Side-chain replacements in a minibinder against YneA

The target is YneA, a cell division suppressor protein from Bacillus licheniformis. The site is a largely hydrophobic helix near its N-terminus.

Target sequence: MKKESLIFVSLFTAVISCCILFVSFAGKIEERKQYVKIEVQEGDTLWELADRIKGGKTADKHKFIEWVADKNNLPTSVIKPGDVLILPVAKQHSDQYQLAVVE

Starting binder: SEREKERQELIAEIEAAIAEVEGGPNAGSPVGIAKIVALKSLLTLVKMMPLSIKDAREIKRLVKEIMATPNDAKKLVAVLEKAHALAMSLAAN

Modelled complex:
């Protein structure tokens, strides 16, 4: 391998390492600051939670459901009583939505 | 040549991928920003060093994986670790 090629590979490696650190930090901060963990109650559905939290626009509810399913690894978007979900709701606002907050 | 044709196609694909992320809904998110930076770094690598057809195809596959990654930090980290492994493979040549 030529010296010039090694320089470009080293630079690429450094950039990728920085991206990993940046995304890892951003993920941890996002998890700590913005989101509540709730326990699913009897009769809860993702649609009902989306309706309670987002209201109004169907598109906002679909975005909420997609985000929750992805974040919580819910391949069928089905929830059961006792499940713990991470929701995109700030902790200081969680009371107004009558959520069963765990943390 | 076949190598140069493959390289130019890869450059075009990466440029299109960057534009797609920049124009998408997550461009300002940490995941979107990291995708853009990683893709720009790959573009520089492809433009500045000689690559075998095999390596060009591996990079093309990596670009597709980055684009298929949802807006999730842990999932993007897993894909970026594959980019790190690719760098190790290129250095070993």

Binder helix 2 lies along target F8, F12, C19 and F22, while helix 4 meets target T13, I16, S17, I20 and V23. All structures and binding effects here come from computation, not experiment. Each mutant is built from and compared with the reference, the best design so far. Replacements always name binder residues.

Problem: How does the starting binder respond to M49→Y + N71→Y + L80→W + H84→Y?

Solution: It becomes a far poorer predicted binder, with no reliable placement on the target. Binder L80 originally nestles among target I16, C19 and I20, and binder H84 hydrogen-bonds to target S17. Larger rings may crowd this face, though no replacement is isolated.

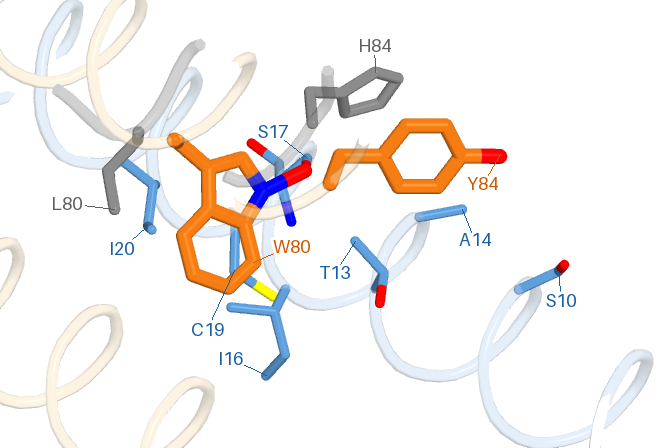
L80→W + H84→Y near target T13, I16, S17 and I20, with old side chains gray, new ones orange and target residues blue. Each close-up shows one of several predicted models, with close polar atoms joined by dashes; some don't hold up in repeat predictions, and the text doesn't count them.

Problem: What follows from A38→M + M48→L + K75→V + V77→W?

Solution: The set is predicted to be severely damaging, and its contacts are uncertain. In the reference, binder V77 rests against target V23, and binder A38 grazes target I16 and C19. Enlarging both may hold the helices apart.

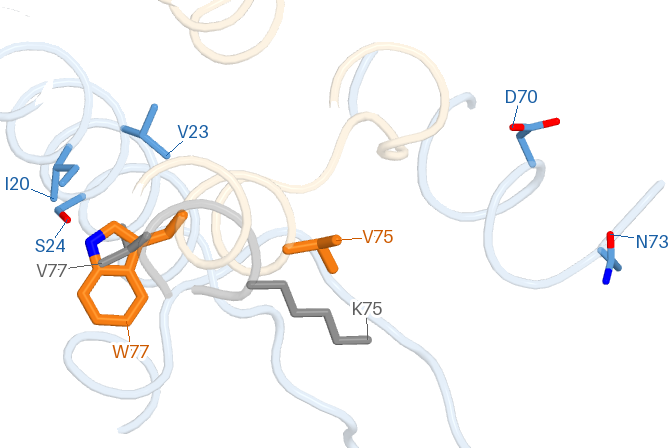
V77→W + K75→V with target I20, V23, S24 and N73.

Problem: How does A38→V + S41→N + K75→A + A83→V fare?

Solution: It underperforms in silico. Both new valines meet target I16, and binder N41 adds a hydrogen bond to the backbone of target F12, but contacts with target S5, V9 and F22 are lost elsewhere. Valine and asparagine are also modest helix formers, which may contribute.

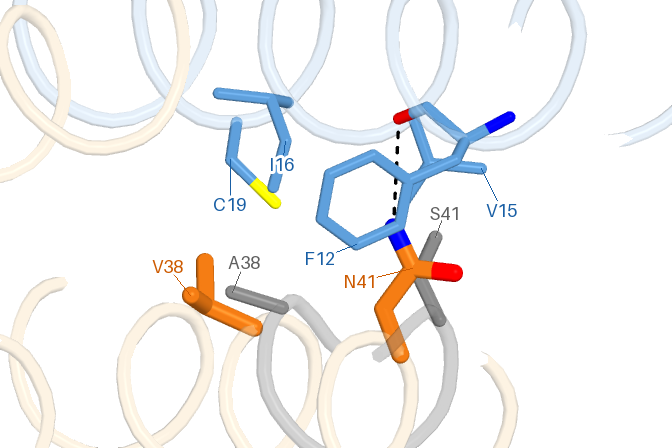
S41→N + A38→V beside target F12, V15, I16 and C19.

Problem: What do the loop replacements P70→N + N93→V do?

Solution: They yield a much poorer predicted binder that cannot be placed reliably. The original residues only brush target D70 and M1, respectively, so contacts do not explain the drop.

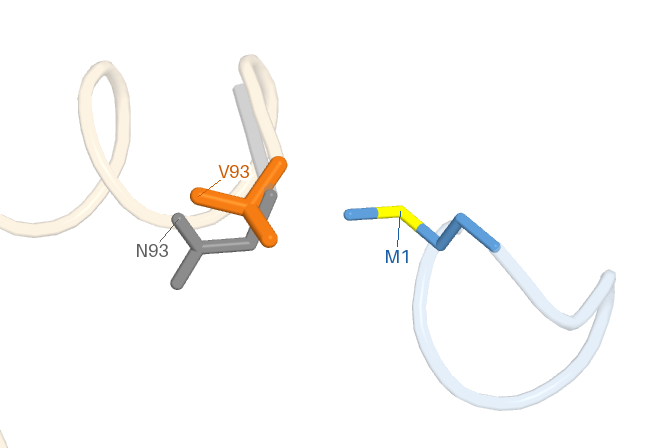
N93→V near target M1.

Problem: What is the effect of M48→V in helix 2?

Solution: It is predicted to be tolerated, with no clear change. Valine touches target F8 as methionine does, suggesting that this contact needs no long side chain.

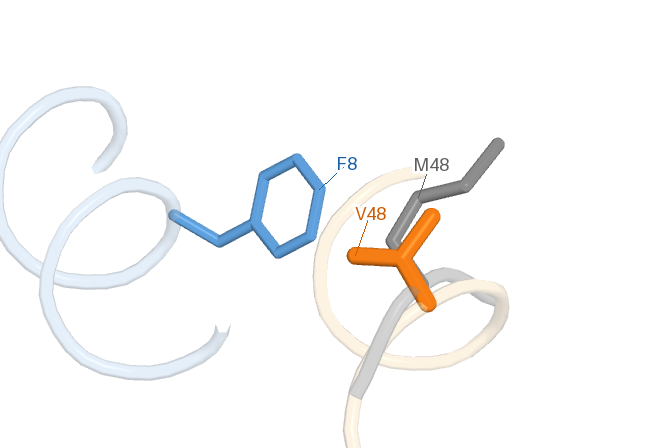
M48→V beside target F8.

Problem: How does A38→M + L42→V + L45→I + D72→N compare?

Solution: This mutant is a poorer predicted binder. Binder M38 now reaches target F12, I16 and C19, but position 45 loses target V9, and helix 4 gives up contacts with target T13 and I16. Bulk at 38 may displace its neighbors, or the β-branched residues may suit helix 2 less well than leucine.

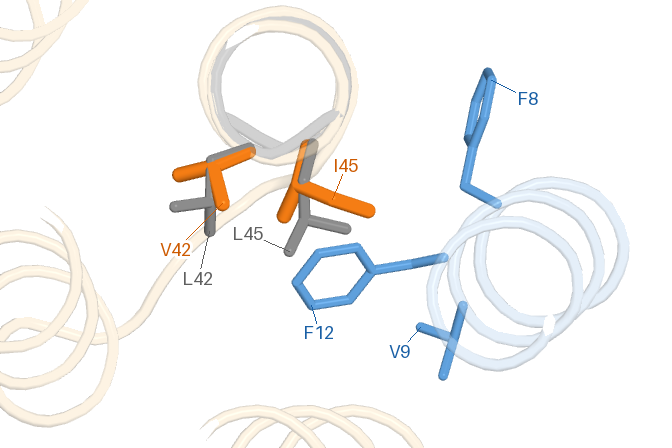
L45→I + L42→V with target F8, V9 and F12, the old binder overlaid on the new pose.

Problem: What happens with H84→W in helix 4?

Solution: The mutant matches the reference in silico. Tryptophan, which also has a ring NH, keeps the contact with target T13 and the hydrogen bond to target S17. Reaching target I16 as well brings no clear benefit.

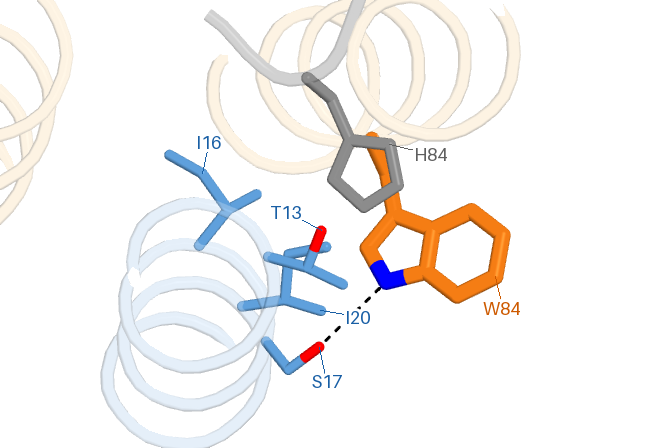
H84→W among target T13, I16, S17 and I20.

Problem: What comes of the loop replacements M49→V + D72→N?

Solution: The pair is predicted to be advantageous and becomes the reference. Binder V49 keeps target S5 but releases target V9, which binder L90 picks up. Binder N72 gains a faint contact with target D70. Removing a negative charge there may ease repulsion, but neither replacement is tested alone.

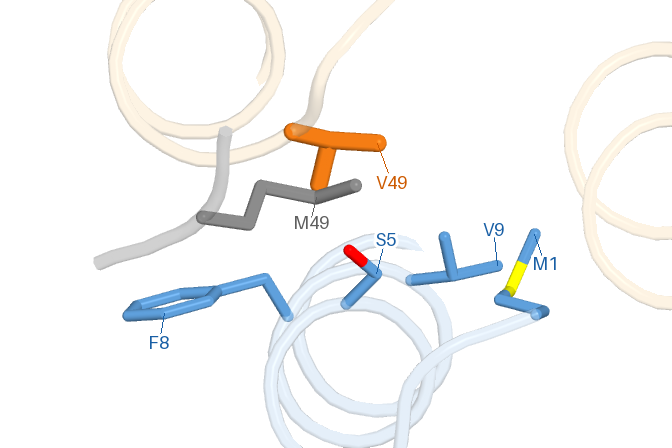
M49→V with target M1, S5, F8 and V9.

Problem: How does P30→M + A34→T + A38→W + L76→M perform?

Solution: It underperforms badly in silico, leaving no trustworthy arrangement. In the reference, binder P30 sits against target F22 and A26, and both alanines skim target C19. These small residues may allow a close approach that larger ones block.

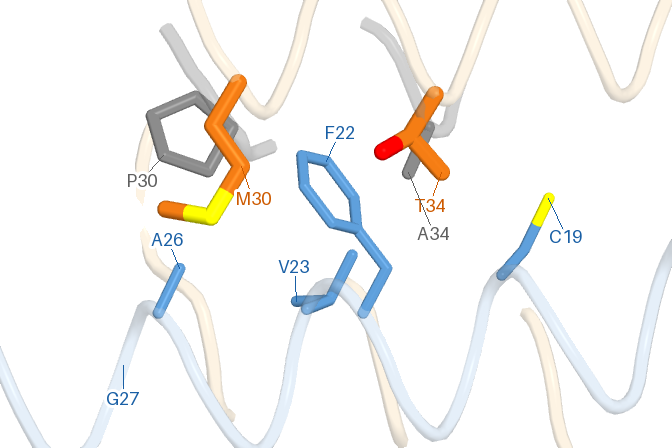
P30→M + A34→T near target C19, F22, V23 and A26.

Problem: What does V77→K do in helix 4?

Solution: It is predicted to be tolerated, and the reference stands. The position trades target V23 for contact with target I20 and a hydrogen bond to target S24. Lysine's long stem and polar tip may offset the lost packing.

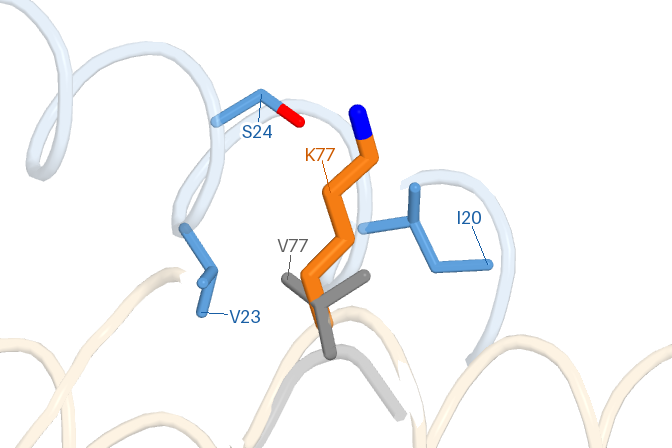
V77→K beside target I20, V23 and S24.

Problem: What is the result of A87→G in helix 4?

Solution: The mutant slightly outperforms the reference in silico and replaces it. Alanine presses on target F12, whereas glycine only skims target V9, F12 and T13. Binder V49 regains target V9. Removing the methyl group may let the helices settle differently, despite glycine's usual cost to helix stability.

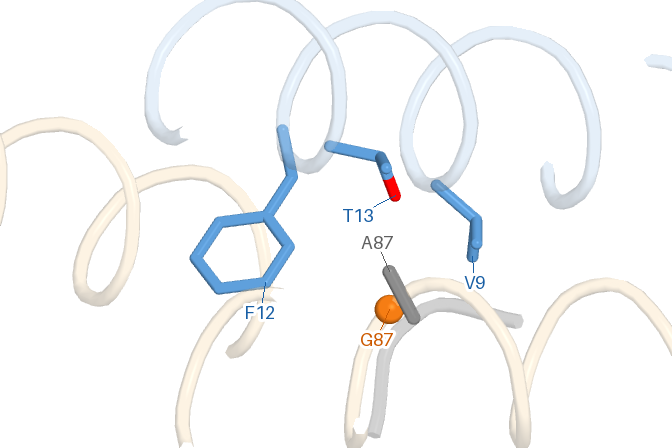
A87→G facing target V9, F12 and T13.

Problem: How does A83→M, one turn away, fare?

Solution: Predicted binding is about the same, so alanine stays. Methionine keeps target I16 and extends to target F12, but binder S41 loses that ring, perhaps cancelling the gain.

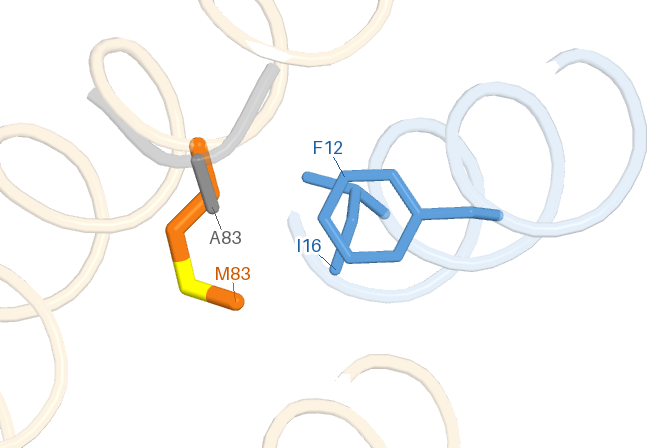
A83→M beside target F12 and I16.

Problem: What about M48→N + A56→L + V77→K + A83→M?

Solution: The combination is predicted to be tolerated and is not carried forward. Binder N48 retains target F8, binder K77 and M83 repeat the contacts they make singly, and position 56 in helix 3 stays off the interface.

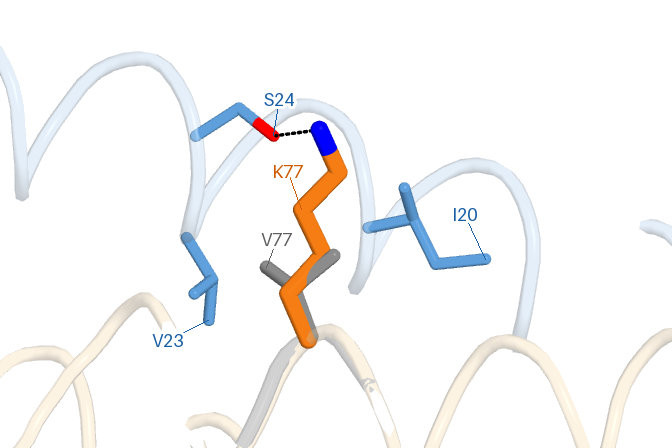
V77→K with target I20, V23 and S24, the old binder overlaid on the new pose.

Problem: How does H84→W behave in the present reference?

Solution: It is again neutral in silico. Either ring touches target T13 and hydrogen-bonds to target S17, so the two appear to do the same job.

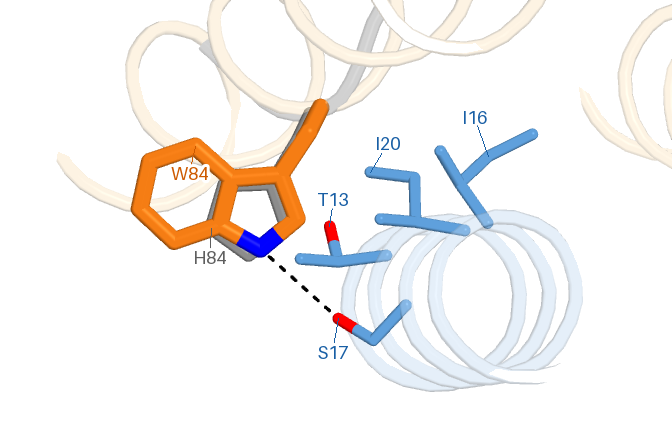
H84→W near target T13, I16, S17 and I20.

Problem: What follows from P30→L + M48→W + A73→E + G87→F?

Solution: These replacements are predicted to be highly damaging, and no dependable complex emerges. In the reference, binder A73 lies near target V23 and G27, and binder G87 near target F12. A charge at the first site or a ring at the second could disrupt the fit, as could the other two replacements.

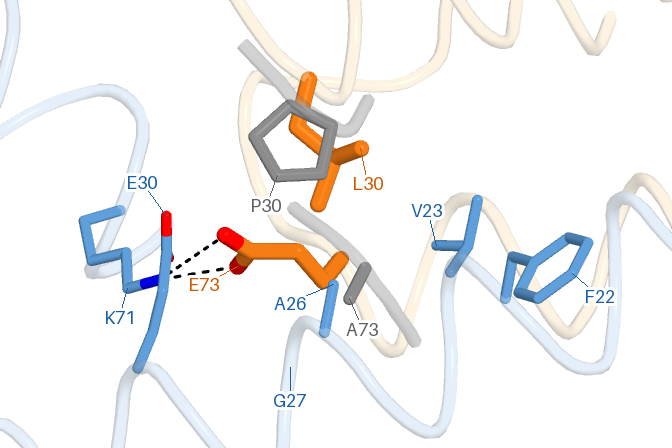
A73→E + P30→L with target F22, V23, A26, G27 and E30.

Problem: How does M48→N + A73→P + L76→M + A83→M compare?

Solution: It is a slightly better predicted binder and becomes the reference. Binder P73 settles against target G27, which alanine only grazes. Binder M76 remains marginal, N48 keeps target F8, and M83 spans target F12 and I16. Proline may fill the space that glycine leaves open, but its effect is not isolated.

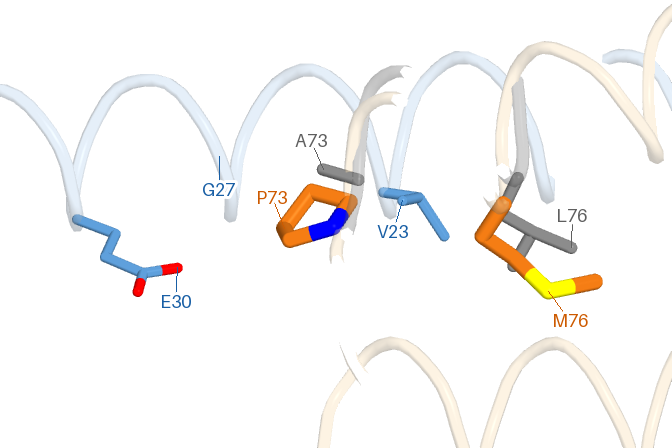
A73→P + L76→M near target V23, G27 and E30.

Problem: What is the effect of V37→I + N48→E + D55→Q + A56→L?

Solution: The mutant is about level in silico, leaving the reference unchanged. Binder I37 still meets target C19, and binder E48 still meets target F8. Neither helix 3 position engages the target steadily, before or after.

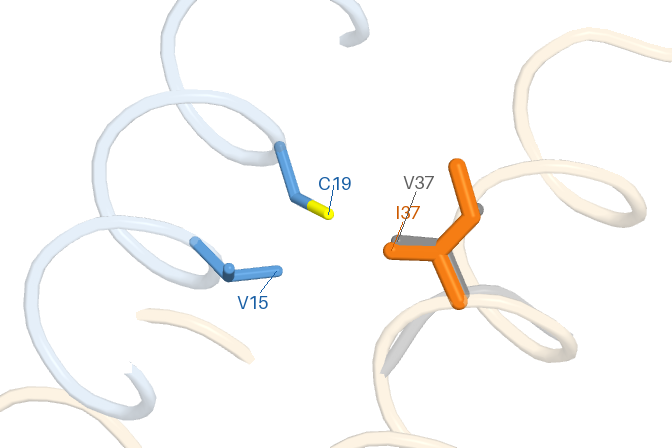
V37→I beside target V15 and C19.

The best design carries M48→N + M49→V + D72→N + A73→P + L76→M + A83→M + A87→G. It is a far better predicted binder than the start, and its interface is modelled with moderate confidence.

Final sequence: SEREKERQELIAEIEAAIAEVEGGPNAGSPVGIAKIVALKSLLTLVKNVPLSIKDAREIKRLVKEIMATPNNPKKMVAVLEKMHALGMSLAAN

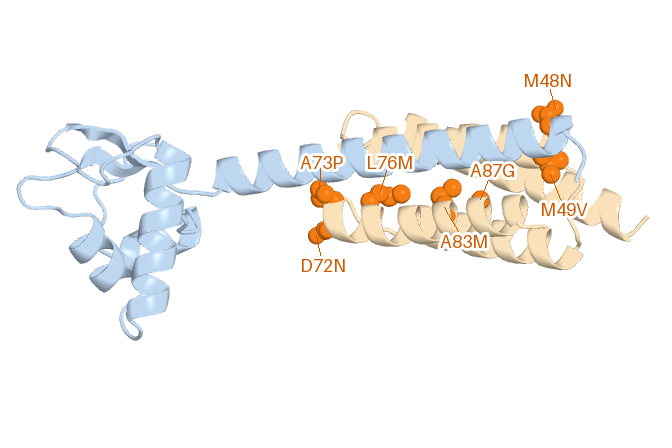
The final complex, with the target pale blue, the binder pale orange and side chains that differ from the start as orange spheres.

The predictions favor a mostly nonpolar groove around the target helix. On one side, binder P30, I33, V37, L42 and L45 supply aliphatic surfaces for target F22, C19, F12 and V9, continued by binder V49. On the other, binder V77, L80 and M83 cover target V23, I20, I16 and F12. A hydrogen-bonding ring at binder 84 suits target S17, and binder K74 forms a salt bridge with target E31 in the final model.

Compact residues appear to suit binder positions 38, 73 and 87, and V49 with N72 is favored as a pair. Position 48 accepts varied chemistry, 77 accepts lysine, and 83 takes alanine or methionine. The predictions argue against adding several bulky side chains to the groove at once. Every mutant that enlarges binder A38 also underperforms, as does the one replacing binder P70 and N93, although none of these changes is tested alone.